The starting design was a 71-residue minibinder with two helices, and it had no reliably predicted position on its target, an MftR C-terminal domain-containing protein from Mycolicibacterium. All structures and binding effects described here were computed, and none was measured.

Target sequence: MEPVLALSVQRFLKLASEWPAELSLAEHMAVYTAAHPLTDQELADEISALRIATLSVSEPALRTAYLMVHDEMERGFIPVLAARLRLPEDDLTVRLSAAAVTAAFRVVDEDVGRRAILEKEKVTQQEALALVDRAIRDATNGRLGGPVPS

Starting binder sequence: SFFWEILFGLFERFGEPMVDLLRSKIEEKKRRIEELKRTSGGSPEGRKEIRYLEESIEDFKEVLEVAKRYA

The two are predicted to dock like this:
């Protein structure tokens, strides 16, 4: 029986639980990445994740699974954001923030995937993080931390 | 890194059925390429479609390898 917590989801939620109040999520991820350089396999895995996002646009069974993982991640974000915002987990603001963060990552991943995988465009990690940061700030009215310096 | 690693949870949750689906899609595209080679392989339009399918197969193969690791 597969556990409720997939290992990769657990790792991301742990990263999110360590997110300092003064940073945006994108800034936190940038700091984390600088401190933990990617192995060759991890870099290949990032490219594969973009392929998954890109293929999910047009493959129904893959789309279903892809969206279910995002729903699981969204639910996992709830305790993290509740703690950060000092609000109950059932608070509407917490639930809206979890949805916004999750949607921002998904939509940016799909856009980056189309550009990098289908159109063969160079998209840097810095550009992708900036897109996520802007989306989260717009959707949450800045509640989730400070801006990423340009 | 982004939350790309989280998407691999997709395959931890859905395992062998997802591997089977990806294999099936790869085989479907291979069959379509062979059909195109027989019917349209000499035309620019046919060759462009074949190249598109070949690139798609490579994308699916890379995703399949990820799925096999997490199945």
């Amino acid at each position: 029986m597969e556990p409720v917590l997939a290992l990769s989801v657990q790792r991301f939620l742990k990263l999110a639980s360590e997110w300092p109040a003064e940073l945006s999520l994108a800034e936190h991820m940038a700091v984390y990445t600088a401190a933990h350089p990617l192995t060759d396999q991890e870099l290949a895995d990032e490219i594969s994740a973009l392929r998954i996002a890109t293929l999910s646009v047009s493959e129904p069974a893959l789309r279903t699974a892809y969206l279910m993982v995002h729903d699981e991640m969204e639910r996992g974000f709830i305790p993290v954001l509740a703690a950060r915002l000092r609000l109950p987990e059932d608070d509407l603001t917490v639930r809206l923030s979890a949805a916004a963060v999750t949607a921002a990552f998904r939509v940016v991943d799909e856009d980056v995937g189309r550009r990098a995988i289908l159109e063969k465009e160079k998209v840097t990690q810095q550009e992708a993080l900036a897109l996520v940061d802007r989306a989260i700030r717009d959707a949450t009215n800045g509640r989730l931390g400070g801006p990423v310096p340009s | 890194s982004f939350f790309w690693e989280i998407l691999f949870g997709l395959f931890e949750r859905f395992g062998e059925p997802m591997v089977d689906l990806l294999r099936s899609k790869i085989e479907e595209k291979k069959r379509r390429i062979e059909e195109l080679k027989r019917t349209s392989g000499g035309s620019p339009e046919g060759r462009k479609e074949i190249r598109y399918l070949e690139e798609s197969i490579e994308d699916f193969k890379e995703v399949l390898e990820v799925a096999k690791r997490y199945a």

Each mutant was built on, and compared with, the best design so far, called the working design.

The binder swaps S1H, F3M and L21W together left predicted binding essentially unchanged. These positions, in the N-terminal loop and first helix, could not be assigned contacts because the pose remained uncertain. The starting design was retained.

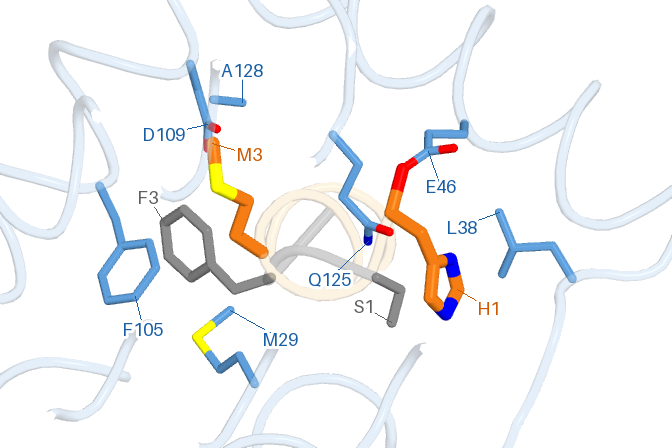
F3M and S1H near target M29, E46, F105 and Q125, with old side chains in gray, new ones in orange and target residues in blue. Only one of the repeated predictions is pictured each time, with dashes for its possible hydrogen bonds; only those that persist from model to model count as bonds in the text.

W4R, early in the first helix, was predicted to boost binding. With tryptophan there had been no settled pose, whereas arginine lay against target E42, D45 and E46 and formed a salt bridge with E46. A positive charge on this acidic patch plausibly anchored the helix. The mutant became the working design.

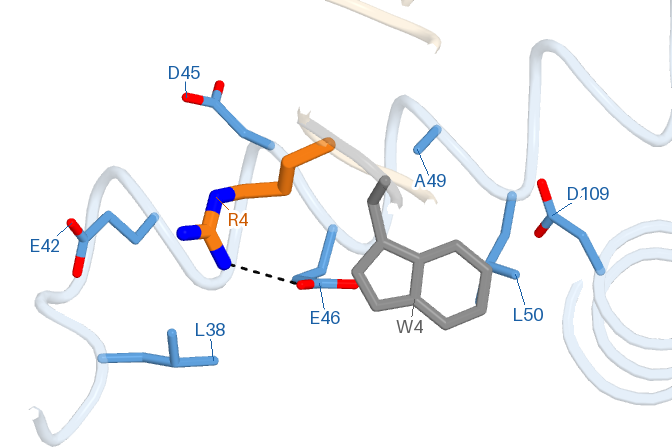
W4R with target E42, D45 and E46.

With D59N, in the second helix, the modelled interaction got much stronger. The aspartate's salt bridge to target R51 gave way to a hydrogen bond, and the asparagine packed against R51 and L55. Binder L10 also reached target Y66. A neutral amide may be easier to bury beside a leucine than a charged carboxylate. The swap was carried forward.

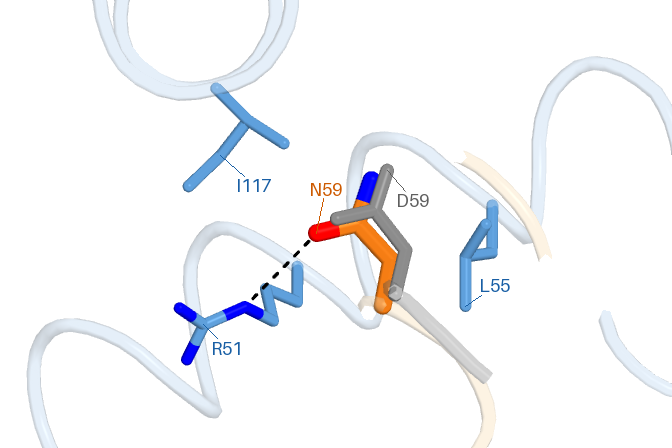
D59N with target R51 and L55.

F8L was expected to reduce affinity. The first-helix phenylalanine had rested on target D45, while leucine only grazed S8, R11 and D45. New contacts from binder S1 to target E46 and binder L7 to target D45 apparently did not compensate, and the swap was set aside.

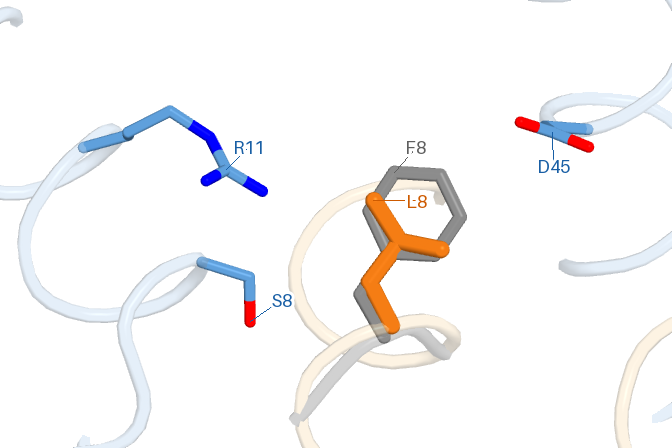
F8L with target S8, R11 and D45.

F14V was predicted to diminish binding sharply. Phenylalanine had reached from the first helix to target A65 and M68, but valine made no lasting contact, probably being too short to cover this nonpolar surface. Binder E5 also lost its packing against target R11. F14 was kept.

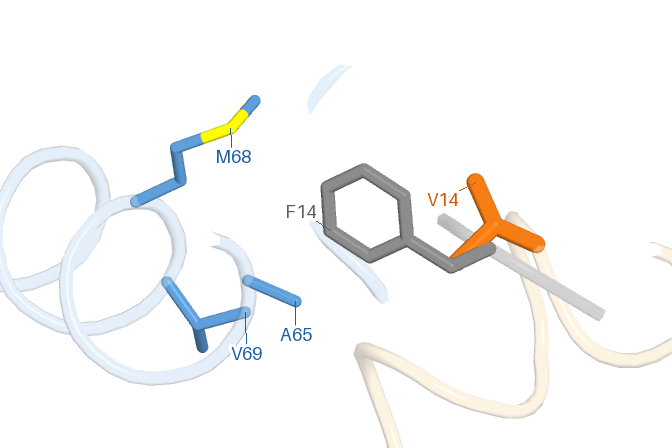
F14V with target A65, M68 and V69.

The modelled interaction got stronger with L22F. Leucine at this first-helix position had not consistently touched the target, whereas the larger ring reached target I52 and L62, suggesting that it filled a hydrophobic gap. Elsewhere, binder L7 gained target D45 and binder L10 lost target Y66. The working design now included F22.

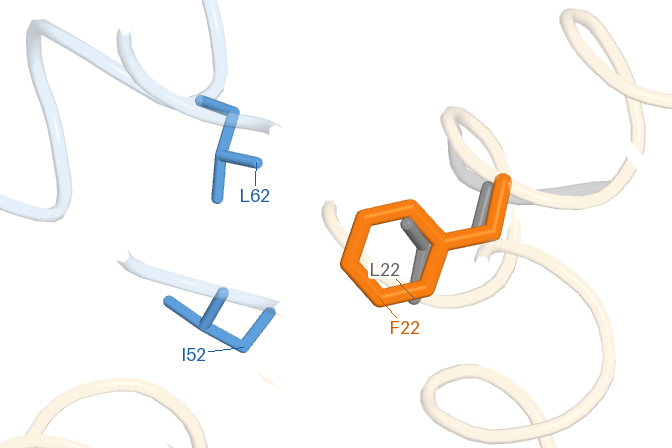
L22F with target I52 and L62.

Combining E5F, F8L and E55D was expected to enhance affinity. Binder F5 kept the glutamate's packing against target S8, R11 and F12, without the salt bridge to R11 or the backbone hydrogen bond to S8. Binder L8 again made only glancing contact, and in the second helix D55 lost the glutamate's faint contact with target K120. Binder F2 moved from target H70 and M73 to L15 and M29. Although F8L alone had been unfavorable earlier, no single swap could be credited here. All three were carried forward.

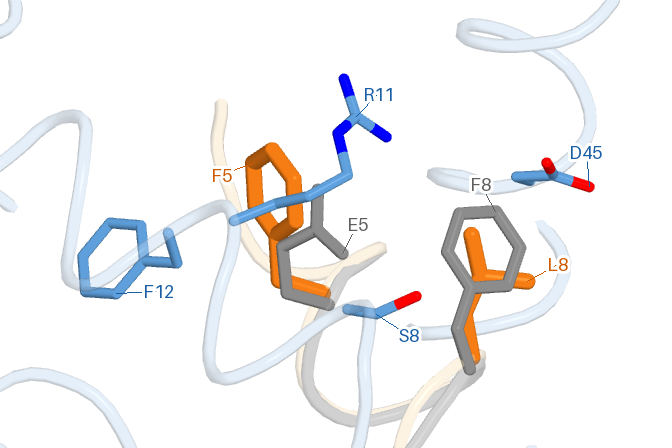
E5F and F8L with target S8, R11, F12 and D45.

For E12R, the predicted outcome was a large loss of binding. The first-helix glutamate had hydrogen-bonded to target S8 and to the backbone of target L7 and S8, at the start of a helix, where exposed amide groups favor an acceptor. Arginine could not fill that role and lay against target V4 and L5 instead. The swap was dropped.

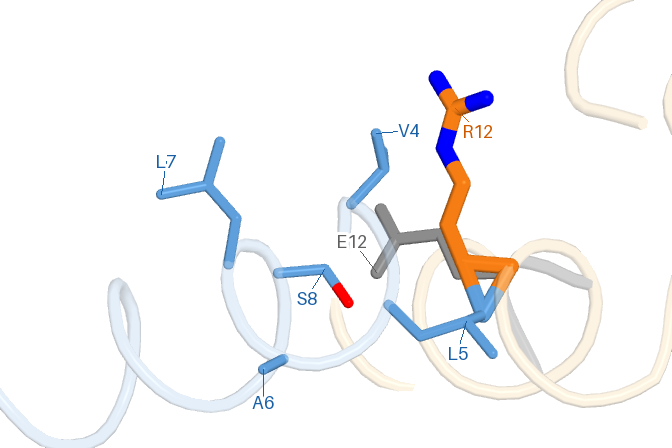
E12R with target V4, L5, L7 and S8.

F2E, in the N-terminal loop, made the modelled interaction much weaker. Phenylalanine had nestled among target F12, L15, M29, Y32, F105 and L129. Glutamate retained only F12 and F105 and sat near the like-charged D109, while binder F3 lost much of its own packing. A carboxylate seemed poorly suited to this hydrophobic pocket, and F2 stayed.

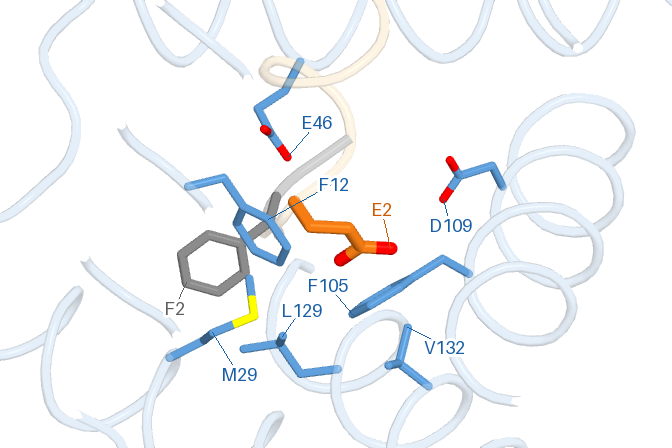
F2E with target F12, M29, F105, D109 and L129.

R13K made little difference to predicted affinity. Lysine preserved the arginine's salt bridge with target E72 and hydrogen bond to the target V4 backbone, adding some packing on A6 and E72. Either basic residue appeared adequate at this first-helix site, and the working design kept arginine.

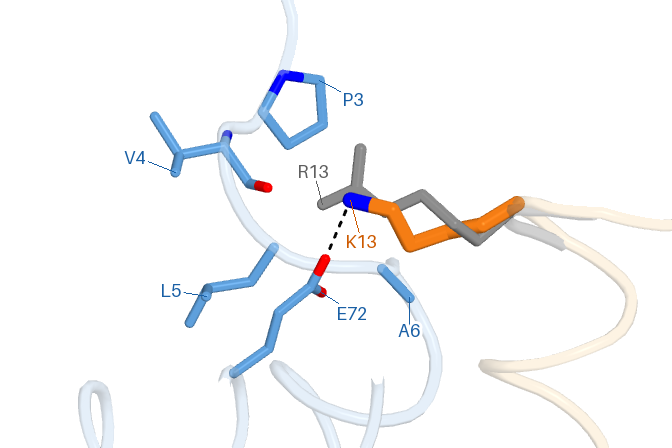
R13K with target V4, A6 and E72.

F22E was expected to reduce affinity greatly. Where the ring had covered target I52 and L62, glutamate left the binder without a dependable pose. Since the earlier leucine had allowed a pose without touching this patch, the charge probably mattered beyond the lost packing. F22 was retained.

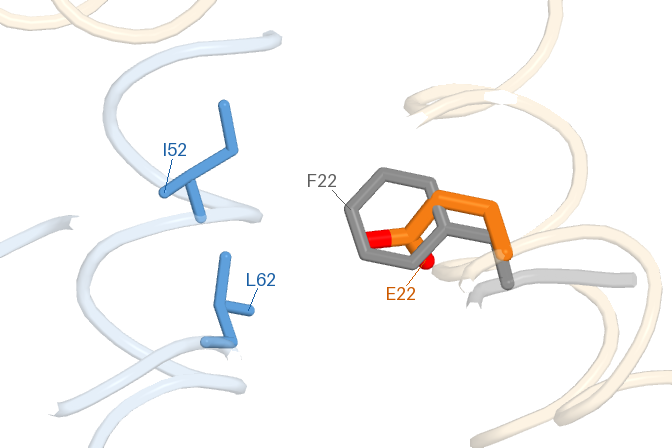
F22E with target I52 and L62.

Together, F3L, L8F and N59D were predicted to diminish binding substantially. Binder L3 touched target A49, L50 and D109 but lacked the phenylalanine's contacts with F105, V108 and V132. Binder F8 regained its packing on target D45, and D59 restored the salt bridge to target R51 while losing L55. The earlier D59N result suggested that reversing it contributed, but the effects could not be separated. None was adopted.

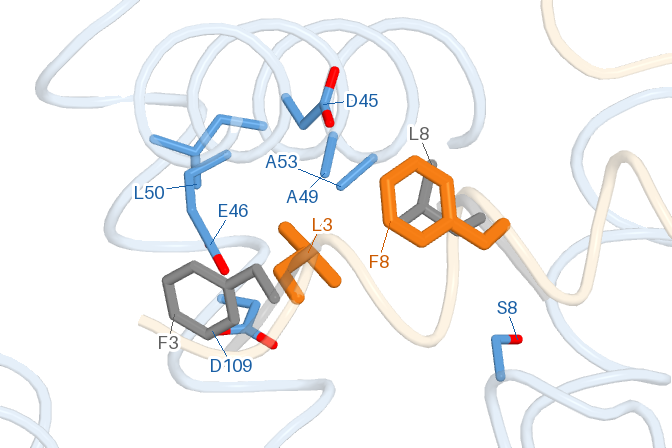
F3L and L8F with target S8, D45, A49, L50 and D109.

The modelled interaction got far weaker with L10F. The ring kept the leucine's contacts with target A65, Y66 and V69 and added I52 and L62, but binder F2 lost target F12, L15 and Y32. Extra bulk in the middle of the first helix may have displaced the N-terminus from its pocket. Leucine remained.

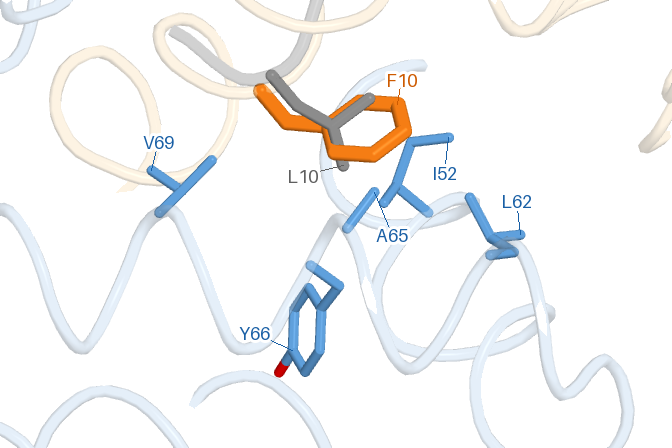
L10F with target I52, L62, A65, Y66 and V69.

R4F brought a steep fall in predicted affinity and was not kept. In the working design, arginine formed salt bridges with target E42 and E46. With phenylalanine, as with the original tryptophan, no pose could be trusted, consistent with a need for positive charge here.

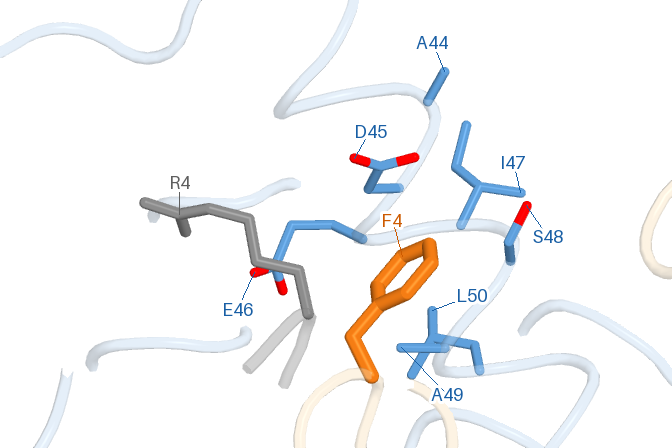
R4F laid onto the earlier design's pose, with target D45, E46 and A49.

R4M was also predicted to diminish binding severely. Methionine, flexible like arginine but uncharged, left the acidic patch for target L50 as the pose shifted, and binder F2 lost target Y32 and L129. A long side chain alone did not appear sufficient, so R4 stayed.

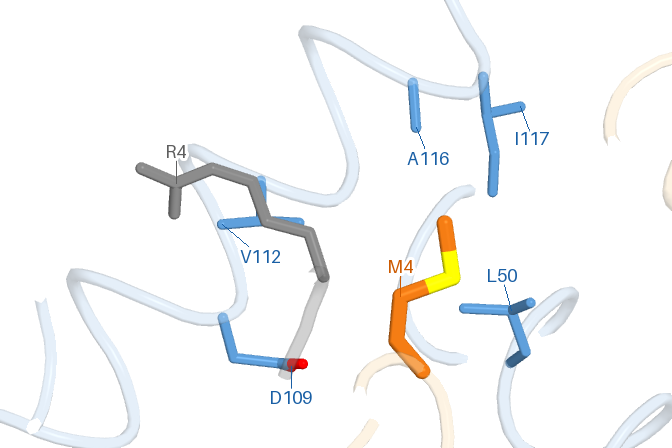
R4M with the old binder laid onto the new pose, near target L50, D109 and V112.

The combination of R4Y, E12R and E62P was expected to reduce affinity by a wide margin. Binder Y4 touched target D45 without the arginine's salt bridges, and binder R12 merely brushed target L5 in place of the glutamate's hydrogen bonds. Binder P62 still lay against target R51, although proline could strain the second helix. E12R alone had been strongly unfavorable, but the loss could not be apportioned. All three were discarded.

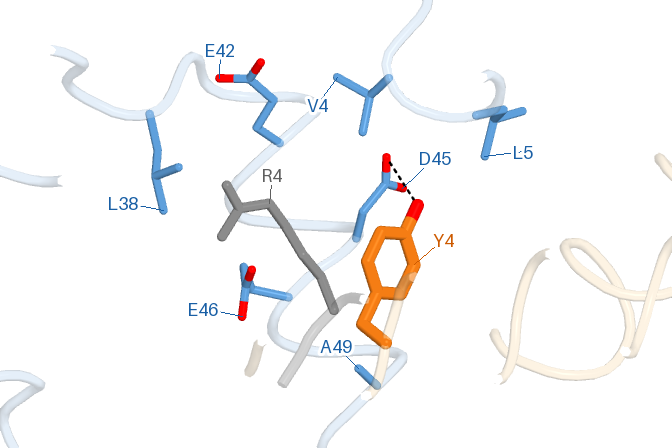
R4Y with target E42, D45 and E46.

With L7F, the modelled interaction got weaker. Both side chains met target D45, S48, A49 and I52, so the local contacts did not explain the result. Binder I6 lost target F105 and binder L10 lost target Y66, hinting that the ring nudged the first helix aside. The swap was not retained.

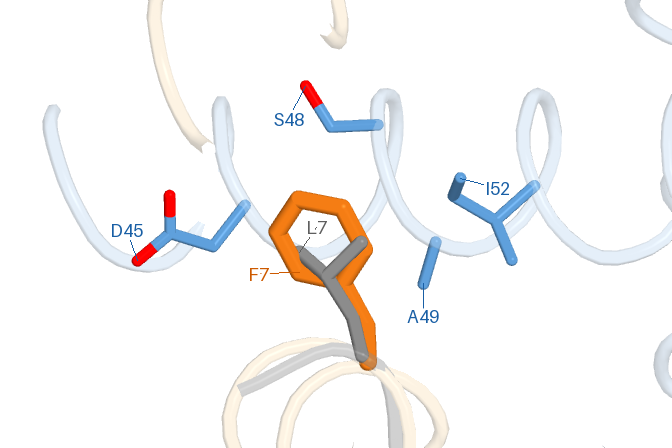
L7F with target D45, S48, A49 and I52.

The best design overall carried W4R, E5F, F8L, L22F, E55D and D59N. It had a confidently modelled interface and far stronger predicted binding than the start.

Final binder sequence: SFFRFILLGLFERFGEPMVDLFRSKIEEKKRRIEELKRTSGGSPEGRKEIRYLEDSIENFKEVLEVAKRYA

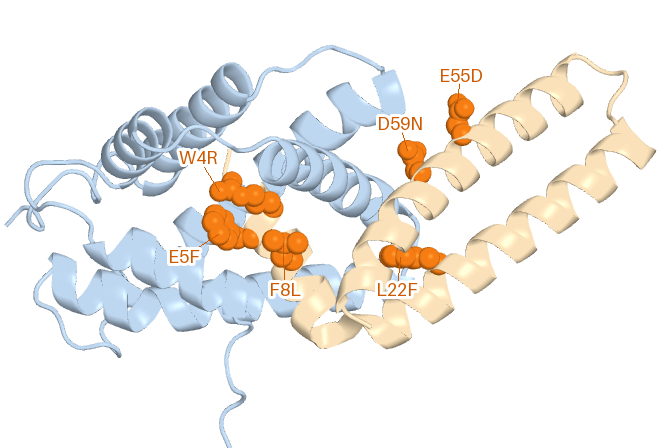
The whole final complex, with the target in pale blue, the binder in pale orange and side chains that differ from the start as orange spheres.

For this target, the predictions favored an interface carried mainly by the binder's N-terminus and first helix. Phenylalanine suited position 2 in the pocket around target F12, M29 and F105, position 14 over target A65 and M68, and position 22 over target I52 and L62. Binder F3 also packed extensively, though it was never changed alone. Leucine was preferred to phenylalanine at positions 7 and 10, where greater bulk seemed to disturb neighboring contacts.

Among polar residues, the predictions favored arginine at binder position 4 against target E42 and E46, glutamate at 12 beside target L7 and S8, and either arginine or lysine at 13 facing target E72. In the second helix, asparagine was preferred to aspartate at 59, next to target R51 and L55. They argued against acidic residues at binder positions 2 and 22, a small side chain at 14, charge reversal at 12 and loss of the positive charge at 4.